Mutating a nanobody against quinolinate phosphoribosyl transferase

The target is a quinolinate phosphoribosyl transferase C-terminal domain protein from Enterobacterales. The site spans the face of a helix, which carries both charged and aromatic side chains, and the loops and strands beside it.

Target sequence: MGLSDAFLIKENHIIAAGSIKNAVEQAFWLHDDVPVEVEVESLDELQQALEAGADIVMLDNFSVDMMRQAVALTQQRAQLEVSGNVTHETLREYAETGVDYISVGALTKHVTALDLSMRFN

Starting nanobody (VHH) sequence, 118 residues: EVQLVESGGGLVQPGRSLTLSCAASGFDLDKRTTGWYRQAPGKQRELVAAIVGDIAHYADSVKGRFTISRDNAKNSIYLQMNSLRPEDTALYYCARRGIDYGELLHVWGQGTQVTVSS

Computed backbone of the complex, before any changes:
Amino acid sequence: MGLSDAFLIKENHIIAAGSIKNAVEQAFWLHDDVPVEVEVESLDELQQALEAGADIVMLDNFSVDMMRQAVALTQQRAQLEVSGNVTHETLREYAETGVDYISVGALTKHVTALDLSMRFN
Amino acid sequence: EVQLVESGGGLVQPGRSLTLSCAASGFDLDKRTTGWYRQAPGKQRELVAAIVGDIAHYADSVKGRFTISRDNAKNSIYLQMNSLRPEDTALYYCARRGIDYGELLHVWGQGTQVTVSS
């Protein structure tokens, strides 16, 4: 395991808590020693997660254009993570959006390290 | 450079009030979760109050007695502590919650001592 654990908030937890705001609030108080991560499916949900103070936001089903908008909207208030079927071409496109992490299966990789790896190929 | 400087601690009698201040520099308070922690002798540091987004939150032990507030123009946060008890005696820290490389990386102030005794 090369990465720290985070408390991941998914859709069913959001529904049970009633809102992204409530879910993040509960997570901060229950798990104040780990990062709080929220999975979102839209820019509107991203805005809600940012206003709630999430540490990391996982962008689920975002296009490259939506990832660029997410980076601009976030203004470094949180770190952004994306996941998907990563190929050499999609990896470069995702990295160029300015997101902070790209998840590949069970591994999450920092974008700066991935960019250095690609340069040697 | 990110810095947090606490002030306002002191010796007070039980039942009295005290206001702690925290001046922040190097970041905007309205863009980061910030709050107050305390550490009593021989105990672990505990979260007392925080502003998460724009909403204040409190530990159960201080709810109704303590109020956190933020002044964005002064880039400062405050902790108004009312009805102080001997159990509130601790070193109080201001902290900014942060993350780097997927790990929590708080920025801490130096702490200000609050002592509640008769």

All structures here are predicted, and each effect on binding is judged from those models, not measured. Residues are numbered sequentially along each chain, not by an antibody scheme. Each variant adds one mutation to the template, meaning the best binder so far.

Is Arg32 to Lys predicted to help, hurt or be neutral? It is neutral, and the starting design remains the template. This CDR1 arginine only grazes the target's Gln76 and Arg77, and lysine finds no lasting contact, so there seems to be little to lose.

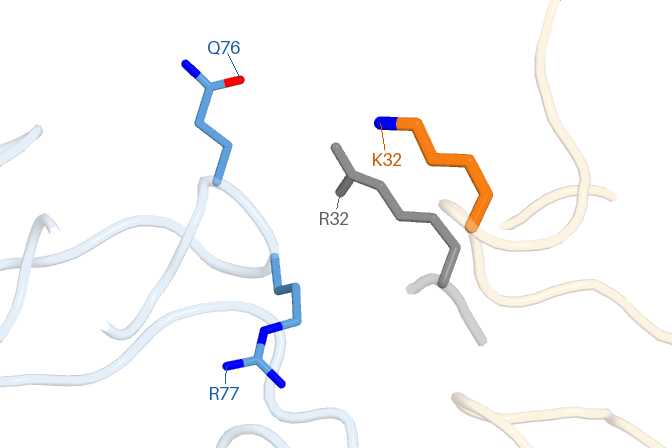
Arg32 to Lys near the target's Gln76 and Arg77, with the old side chain gray, the new one orange and target residues blue. Throughout, dashed lines are the polar contacts of just the one model drawn; the text follows the consensus of the predictions, so the two can differ.

Does the Ala59 to Met variant retain less predicted affinity than the template? No, it retains about the same, and alanine stays. Both side chains rest against the target's Trp29 from CDR2. Methionine's extra length appears to add little to a contact that a methyl group already makes.

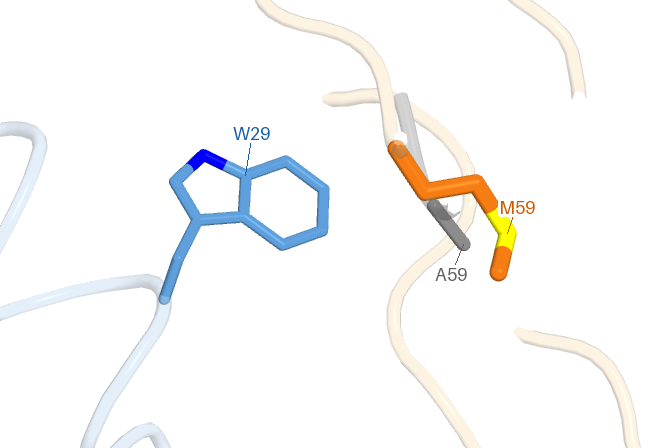
Ala59 to Met beside the target's Trp29.

Is the Lys31 to Asn variant expected to hold onto the target as well as before? Yes, about as well, and the template is unchanged. In CDR1, lysine brushes the target's Gln75 and Arg77, while asparagine brushes only Arg77. The charge probably matters little at such a loose contact.

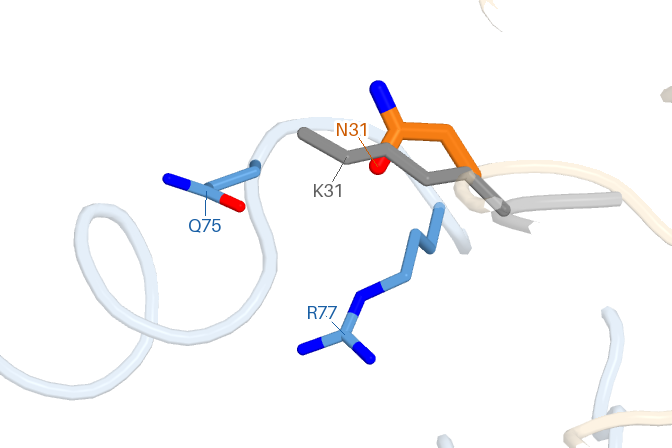
Lys31 to Asn near the target's Gln75 and Arg77.

Is Ile99 to Val predicted to make the binder stickier? No, it is likely unchanged, and isoleucine stays. This CDR3 residue lies against the target's Pro35, Ile56 and Gln79. Valine, one carbon smaller, keeps Pro35 and Ile56 and trades Gln79 for Asp55, apparently an even exchange on this template.

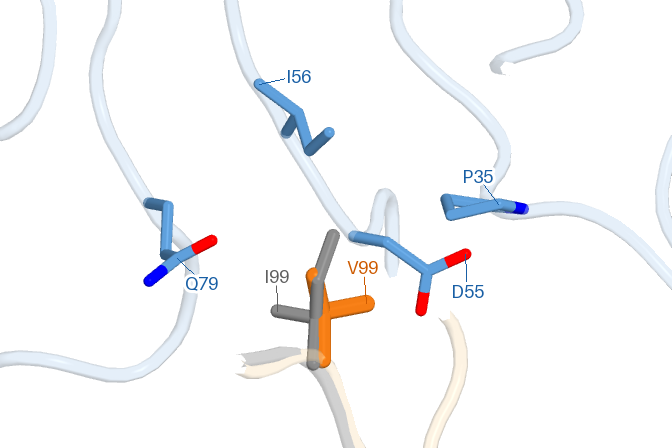
Ile99 to Val among the target's Pro35, Asp55, Ile56 and Gln79.

Does Ile55 to Arg help, hurt or make no difference to predicted binding? It helps, and this variant becomes the template. The CDR2 isoleucine hardly reaches the target's Lys21, whereas arginine lies along the target's Glu25 and forms a salt bridge with it. A long, positive side chain seems well suited to this acidic spot on the helix.

Other contacts shift too. The binder's Asp54 gains a salt bridge to the target's Lys21, and the binder's Arg97 gains a hydrogen bond to the target's Asp32 backbone, although the binder's His57 stops packing against Glu25.

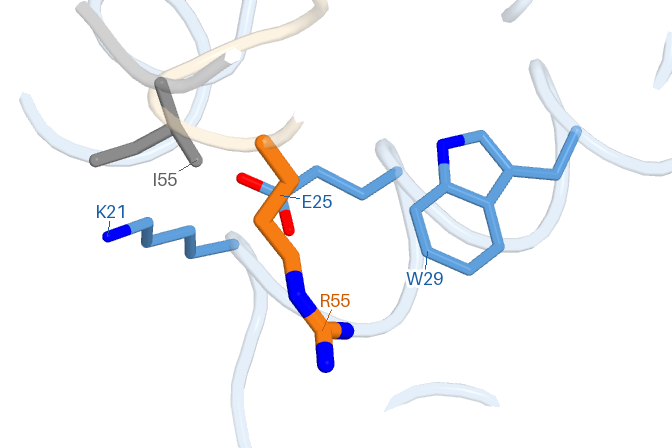
Ile55 to Arg with the target's Lys21, Glu25 and Trp29.

Does the Asp54 to Asn variant retain less computed affinity? No, it retains about the same, so aspartate stays. This CDR2 aspartate pairs with the target's Lys21 but also sits near the like charge of the target's Glu25. Neutral asparagine only skims both, and losing an attraction may be offset by losing a repulsion.

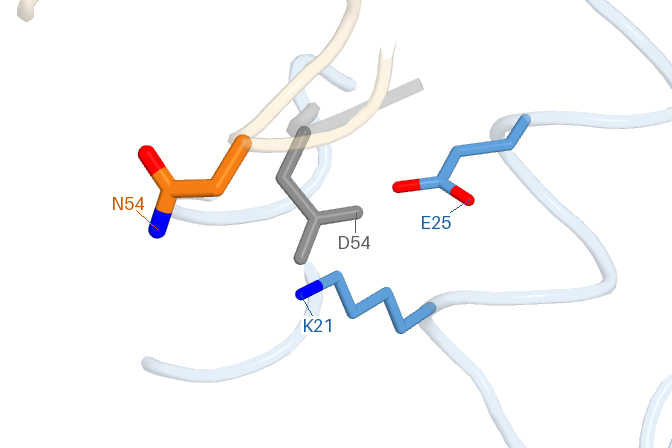
Asp54 to Asn near the target's Lys21 and Glu25.

Is the Thr33 to Ile variant predicted to hold on as well as the template? Yes, and even better, so the mutation is carried forward. Threonine in CDR1 already touches the target's Phe28. Isoleucine keeps that contact and also reaches the target's Gly53. A larger side chain without a hydroxyl probably fits better beside the aromatic ring.

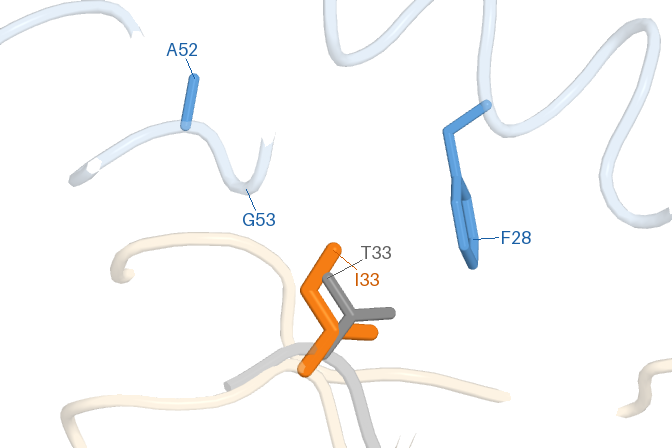
Thr33 to Ile with the target's Phe28, Ala52 and Gly53.

Is Ile99 to Leu likely to make the binder stickier? No, it is predicted to be less sticky, and isoleucine stays. In the current template, isoleucine meets the target's Pro35, Asp55, Ile56, Ala78 and Gln79. Leucine keeps all but Ala78. The two residues are the same size, so the position of the branch may be what matters.

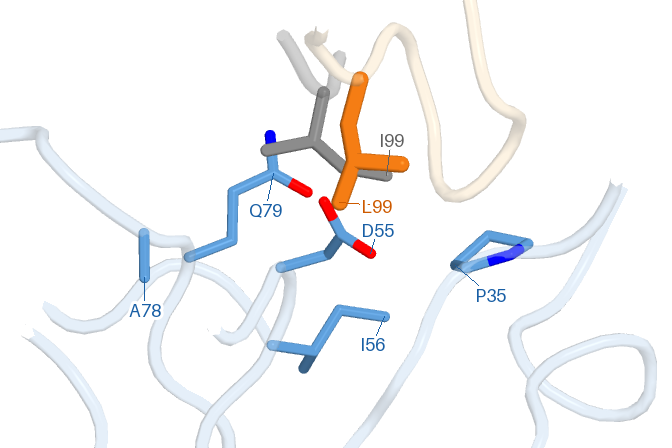
Ile99 to Leu among the target's Pro35, Asp55, Ile56, Ala78 and Gln79.

How does Ala50 to Ser rate in the prediction: helpful, harmful or neutral? It is harmful here, and the template stands. The CDR2 alanine sits against the target's Phe28, while serine only grazes the target's Trp29. Hydrogen bonds from the binder's Arg55 and His57 to the target's Asn22 and Trp29, respectively, also disappear. In this model, serine seems to give up a nonpolar contact without finding a target partner for its hydroxyl.

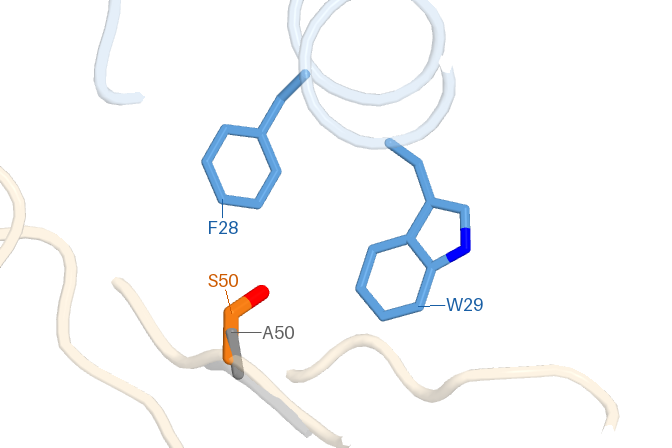
Ala50 to Ser beside the target's Phe28 and Trp29.

Does the Ala56 to Val variant retain less modelled affinity? No, it retains about the same, and alanine stays. Neither side chain makes a lasting contact with the target from this CDR2 position, which probably explains the lack of effect.

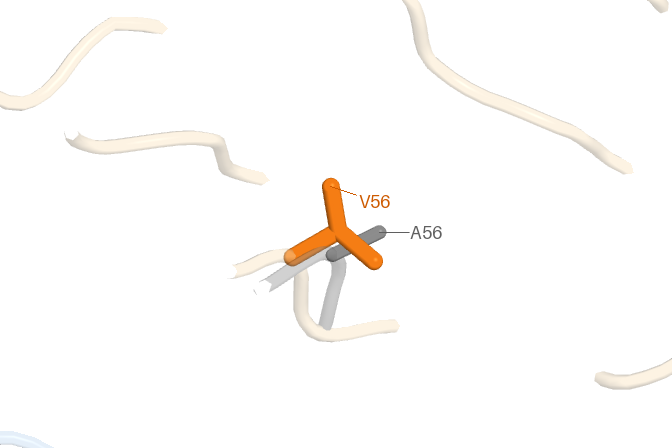
Ala56 to Val, with no target residue close enough to draw.

Is the Arg97 to Phe variant expected to hold on as well as before? No, it holds on far less well and is set aside. From CDR3, arginine leans on the target's Phe28, hydrogen bonds to the target backbone at Asp32 and Val34, and forms a salt bridge with the target's Asp55. Phenylalanine can supply neither the charge nor the hydrogen bonds, a likely cause of the loss. The variant cannot be placed reliably on the target, so its contacts are unknown.

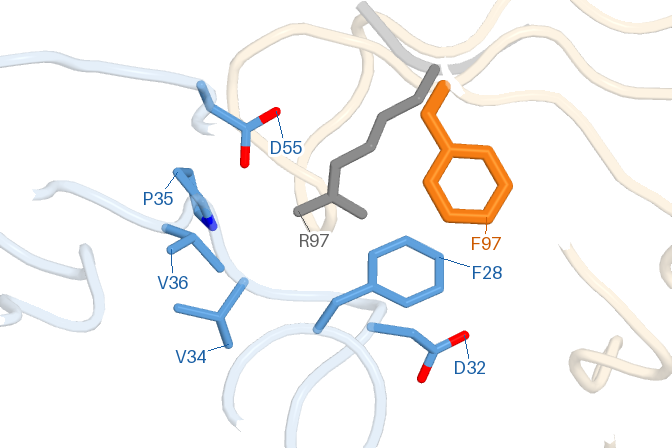
Arg97 to Phe, laid onto the earlier design's pose, with the target's Phe28, Asp32, Val34 and Asp55.

On the current template, is Ile99 to Val predicted to make the binder stickier? No, it is likely less sticky, and isoleucine stays. Valine keeps the target's Pro35, Asp55 and Gln79 but loses Ile56 and Ala78, and the binder's His57 loses its hydrogen bond to the target's Trp29. This mutation is neutral on the starting design. Isoleucine now fits more extensively, so shortening it may cost more.

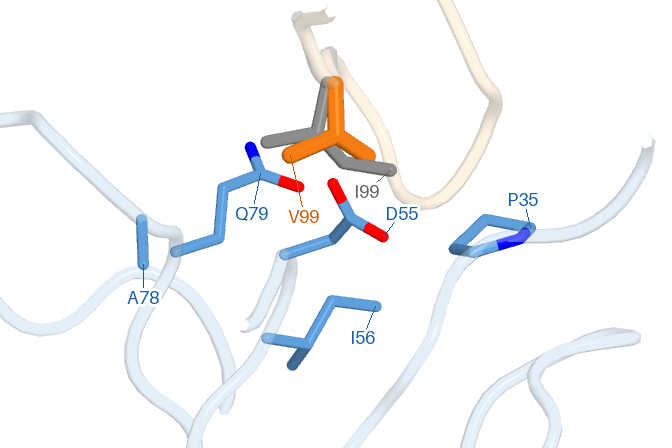
Ile99 to Val among the target's Pro35, Asp55, Ile56, Ala78 and Gln79.

Is Ile99 to His predicted to help, hurt or be neutral? It hurts greatly, and the template is kept. The model gives no trustworthy placement for this variant. A flat, polar ring plausibly fits poorly where isoleucine nestles against the target's Pro35, Ile56 and Ala78, but there are no reliable new contacts to confirm that.

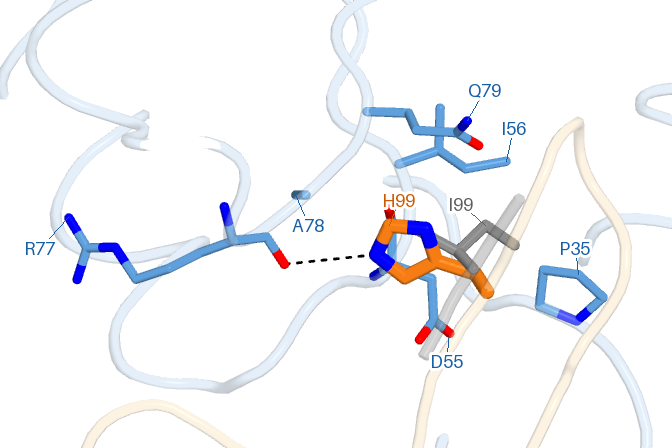
Ile99 to His with the target's Pro35, Asp55, Ile56, Arg77, Ala78 and Gln79.

Does the His106 to Tyr variant retain less predicted affinity? No, it holds more and becomes the template. The CDR3 histidine has no stable partner on the target, while tyrosine hydrogen bonds to the backbone of the target's Asp32. The binder's framework Tyr37 also gains packing and a hydrogen bond with Asp32. These gains appear to outweigh the loss of the binder's Leu47 contact with Asp32 and of its His57 hydrogen bond to the target's Trp29.

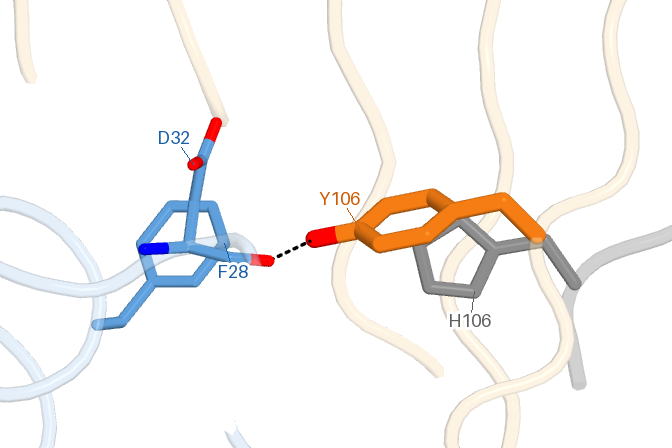
His106 to Tyr near the target's Phe28 and Asp32.

Is the Lys31 to Gln variant predicted to hold on as well as the template? Yes, about as well, and lysine stays. Both side chains merely brush the target's Arg77. As with asparagine, removing this peripheral charge seems to matter little.

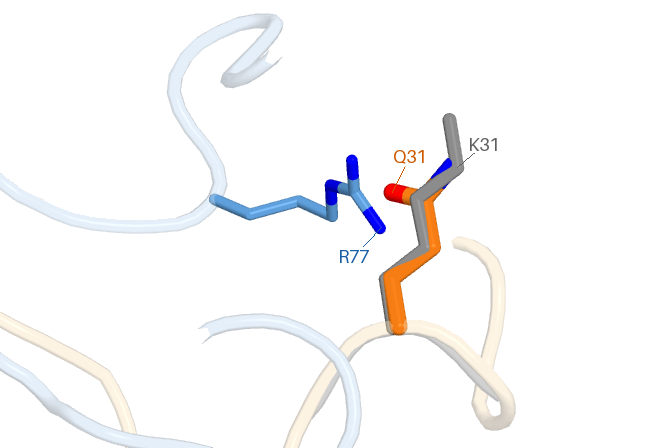
Lys31 to Gln near the target's Arg77.

Is Arg55 to Gln likely to make the binder stickier? No, the prediction is less sticky, so arginine stays. Glutamine still touches the target's Lys21 but loses the hydrogen bond to its Asn22 and the salt bridge to its Glu25. New packing by the binder's Val52 against the target's Glu25 and Phe28 does not make up the difference. With isoleucine also falling short, this points to a need for charge and reach.

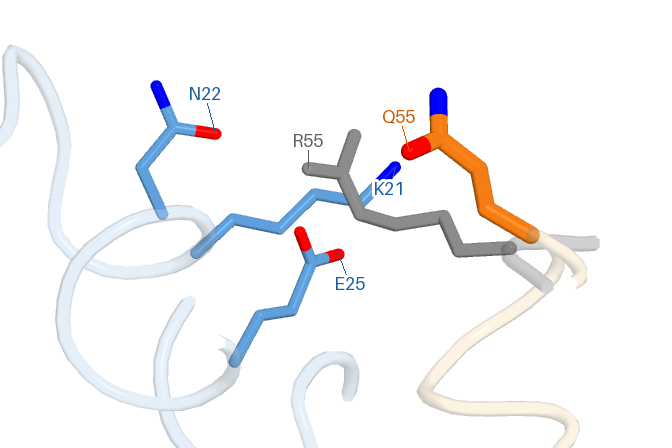
Arg55 to Gln with the target's Lys21, Asn22 and Glu25.

Does Arg97 to Val help, hurt or leave predicted binding alone? It hurts greatly, and arginine stays. The predicted complex is too uncertain to read contacts from. Short, nonpolar valine cannot replace arginine's bonds to the target's Asp55 and loop backbone. Since a large and a small hydrophobic residue both fare so badly, those polar bonds are probably central.

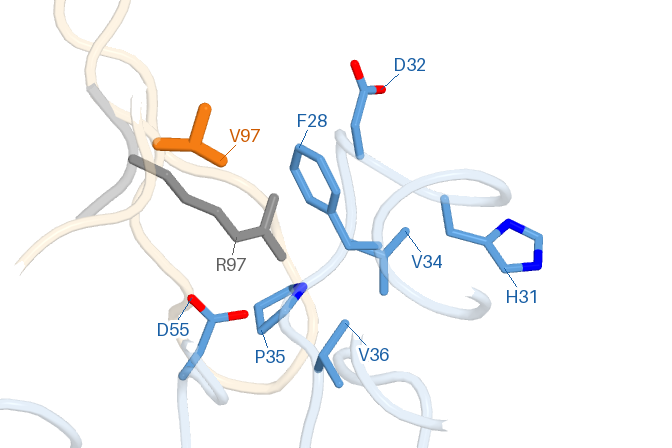
Arg97 to Val, laid onto the earlier design's pose, with the target's Phe28, Asp32, Val34 and Asp55.

With Tyr106 now in the binder, does the Ala50 to Ser variant retain less predicted affinity? No, it holds more, and serine is carried forward. Alanine touches only the target's Phe28. This time serine keeps that contact, and it also packs against the target's Trp29 and hydrogen bonds to it, although the binder's Arg55 loses its packing against the target's Glu25.

The template differs from the one in the earlier serine variant only by His106 to Tyr. That mutation may settle the binder so that the hydroxyl finds a partner.

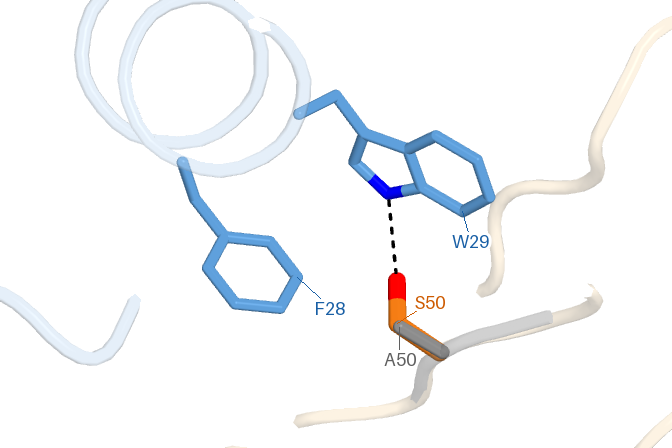
Ala50 to Ser beside the target's Phe28 and Trp29.

Is the Tyr106 to Leu variant expected to hold on as well as before? No, it holds on less well, and tyrosine stays. Leucine loses the hydrogen bond to the target's Asp32 backbone and makes no lasting contact, while the binder's His57 loses its hydrogen bond to the target's Glu25. Histidine also falls short here, suggesting that tyrosine's combination of length and a hydroxyl matters.

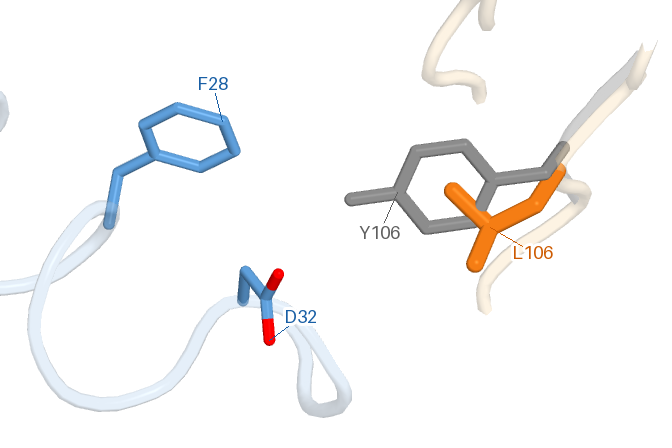
Tyr106 to Leu near the target's Phe28 and Asp32.

The best design overall carries Thr33 to Ile, Ala50 to Ser, Ile55 to Arg and His106 to Tyr. It is predicted to bind far better than the starting nanobody, with moderate confidence in the modelled interface.

Final sequence: EVQLVESGGGLVQPGRSLTLSCAASGFDLDKRITGWYRQAPGKQRELVASIVGDRAHYADSVKGRFTISRDNAKNSIYLQMNSLRPEDTALYYCARRGIDYGELLYVWGQGTQVTVSS

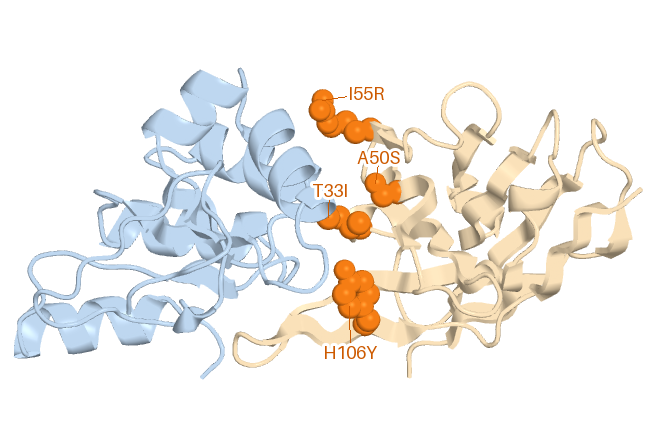
The whole final complex, with the target pale blue, the binder pale orange and the side chains that differ from the start as orange spheres.

The predictions favor a binder anchored through CDR3. They call for arginine at 97 to engage the target's Asp55 and loop backbone, isoleucine at 99 to fit around the target's Pro35 and Gln79, and tyrosine at 106 to reach the target's Asp32 backbone. Along the target's helix, they favor the binder's Arg55 opposite Glu25 and its nonpolar Ile33 against Phe28. Serine at binder position 50 is favored for a hydrogen bond to the target's Trp29, but only in the design that already has Tyr106.

The predictions argue against hydrophobic replacements for the binder's Arg97, against leucine, valine or histidine at 99, against losing the charge at 55, and against leucine at 106. The mutations tried at binder positions 31, 32, 54, 56 and 59 make little predicted difference.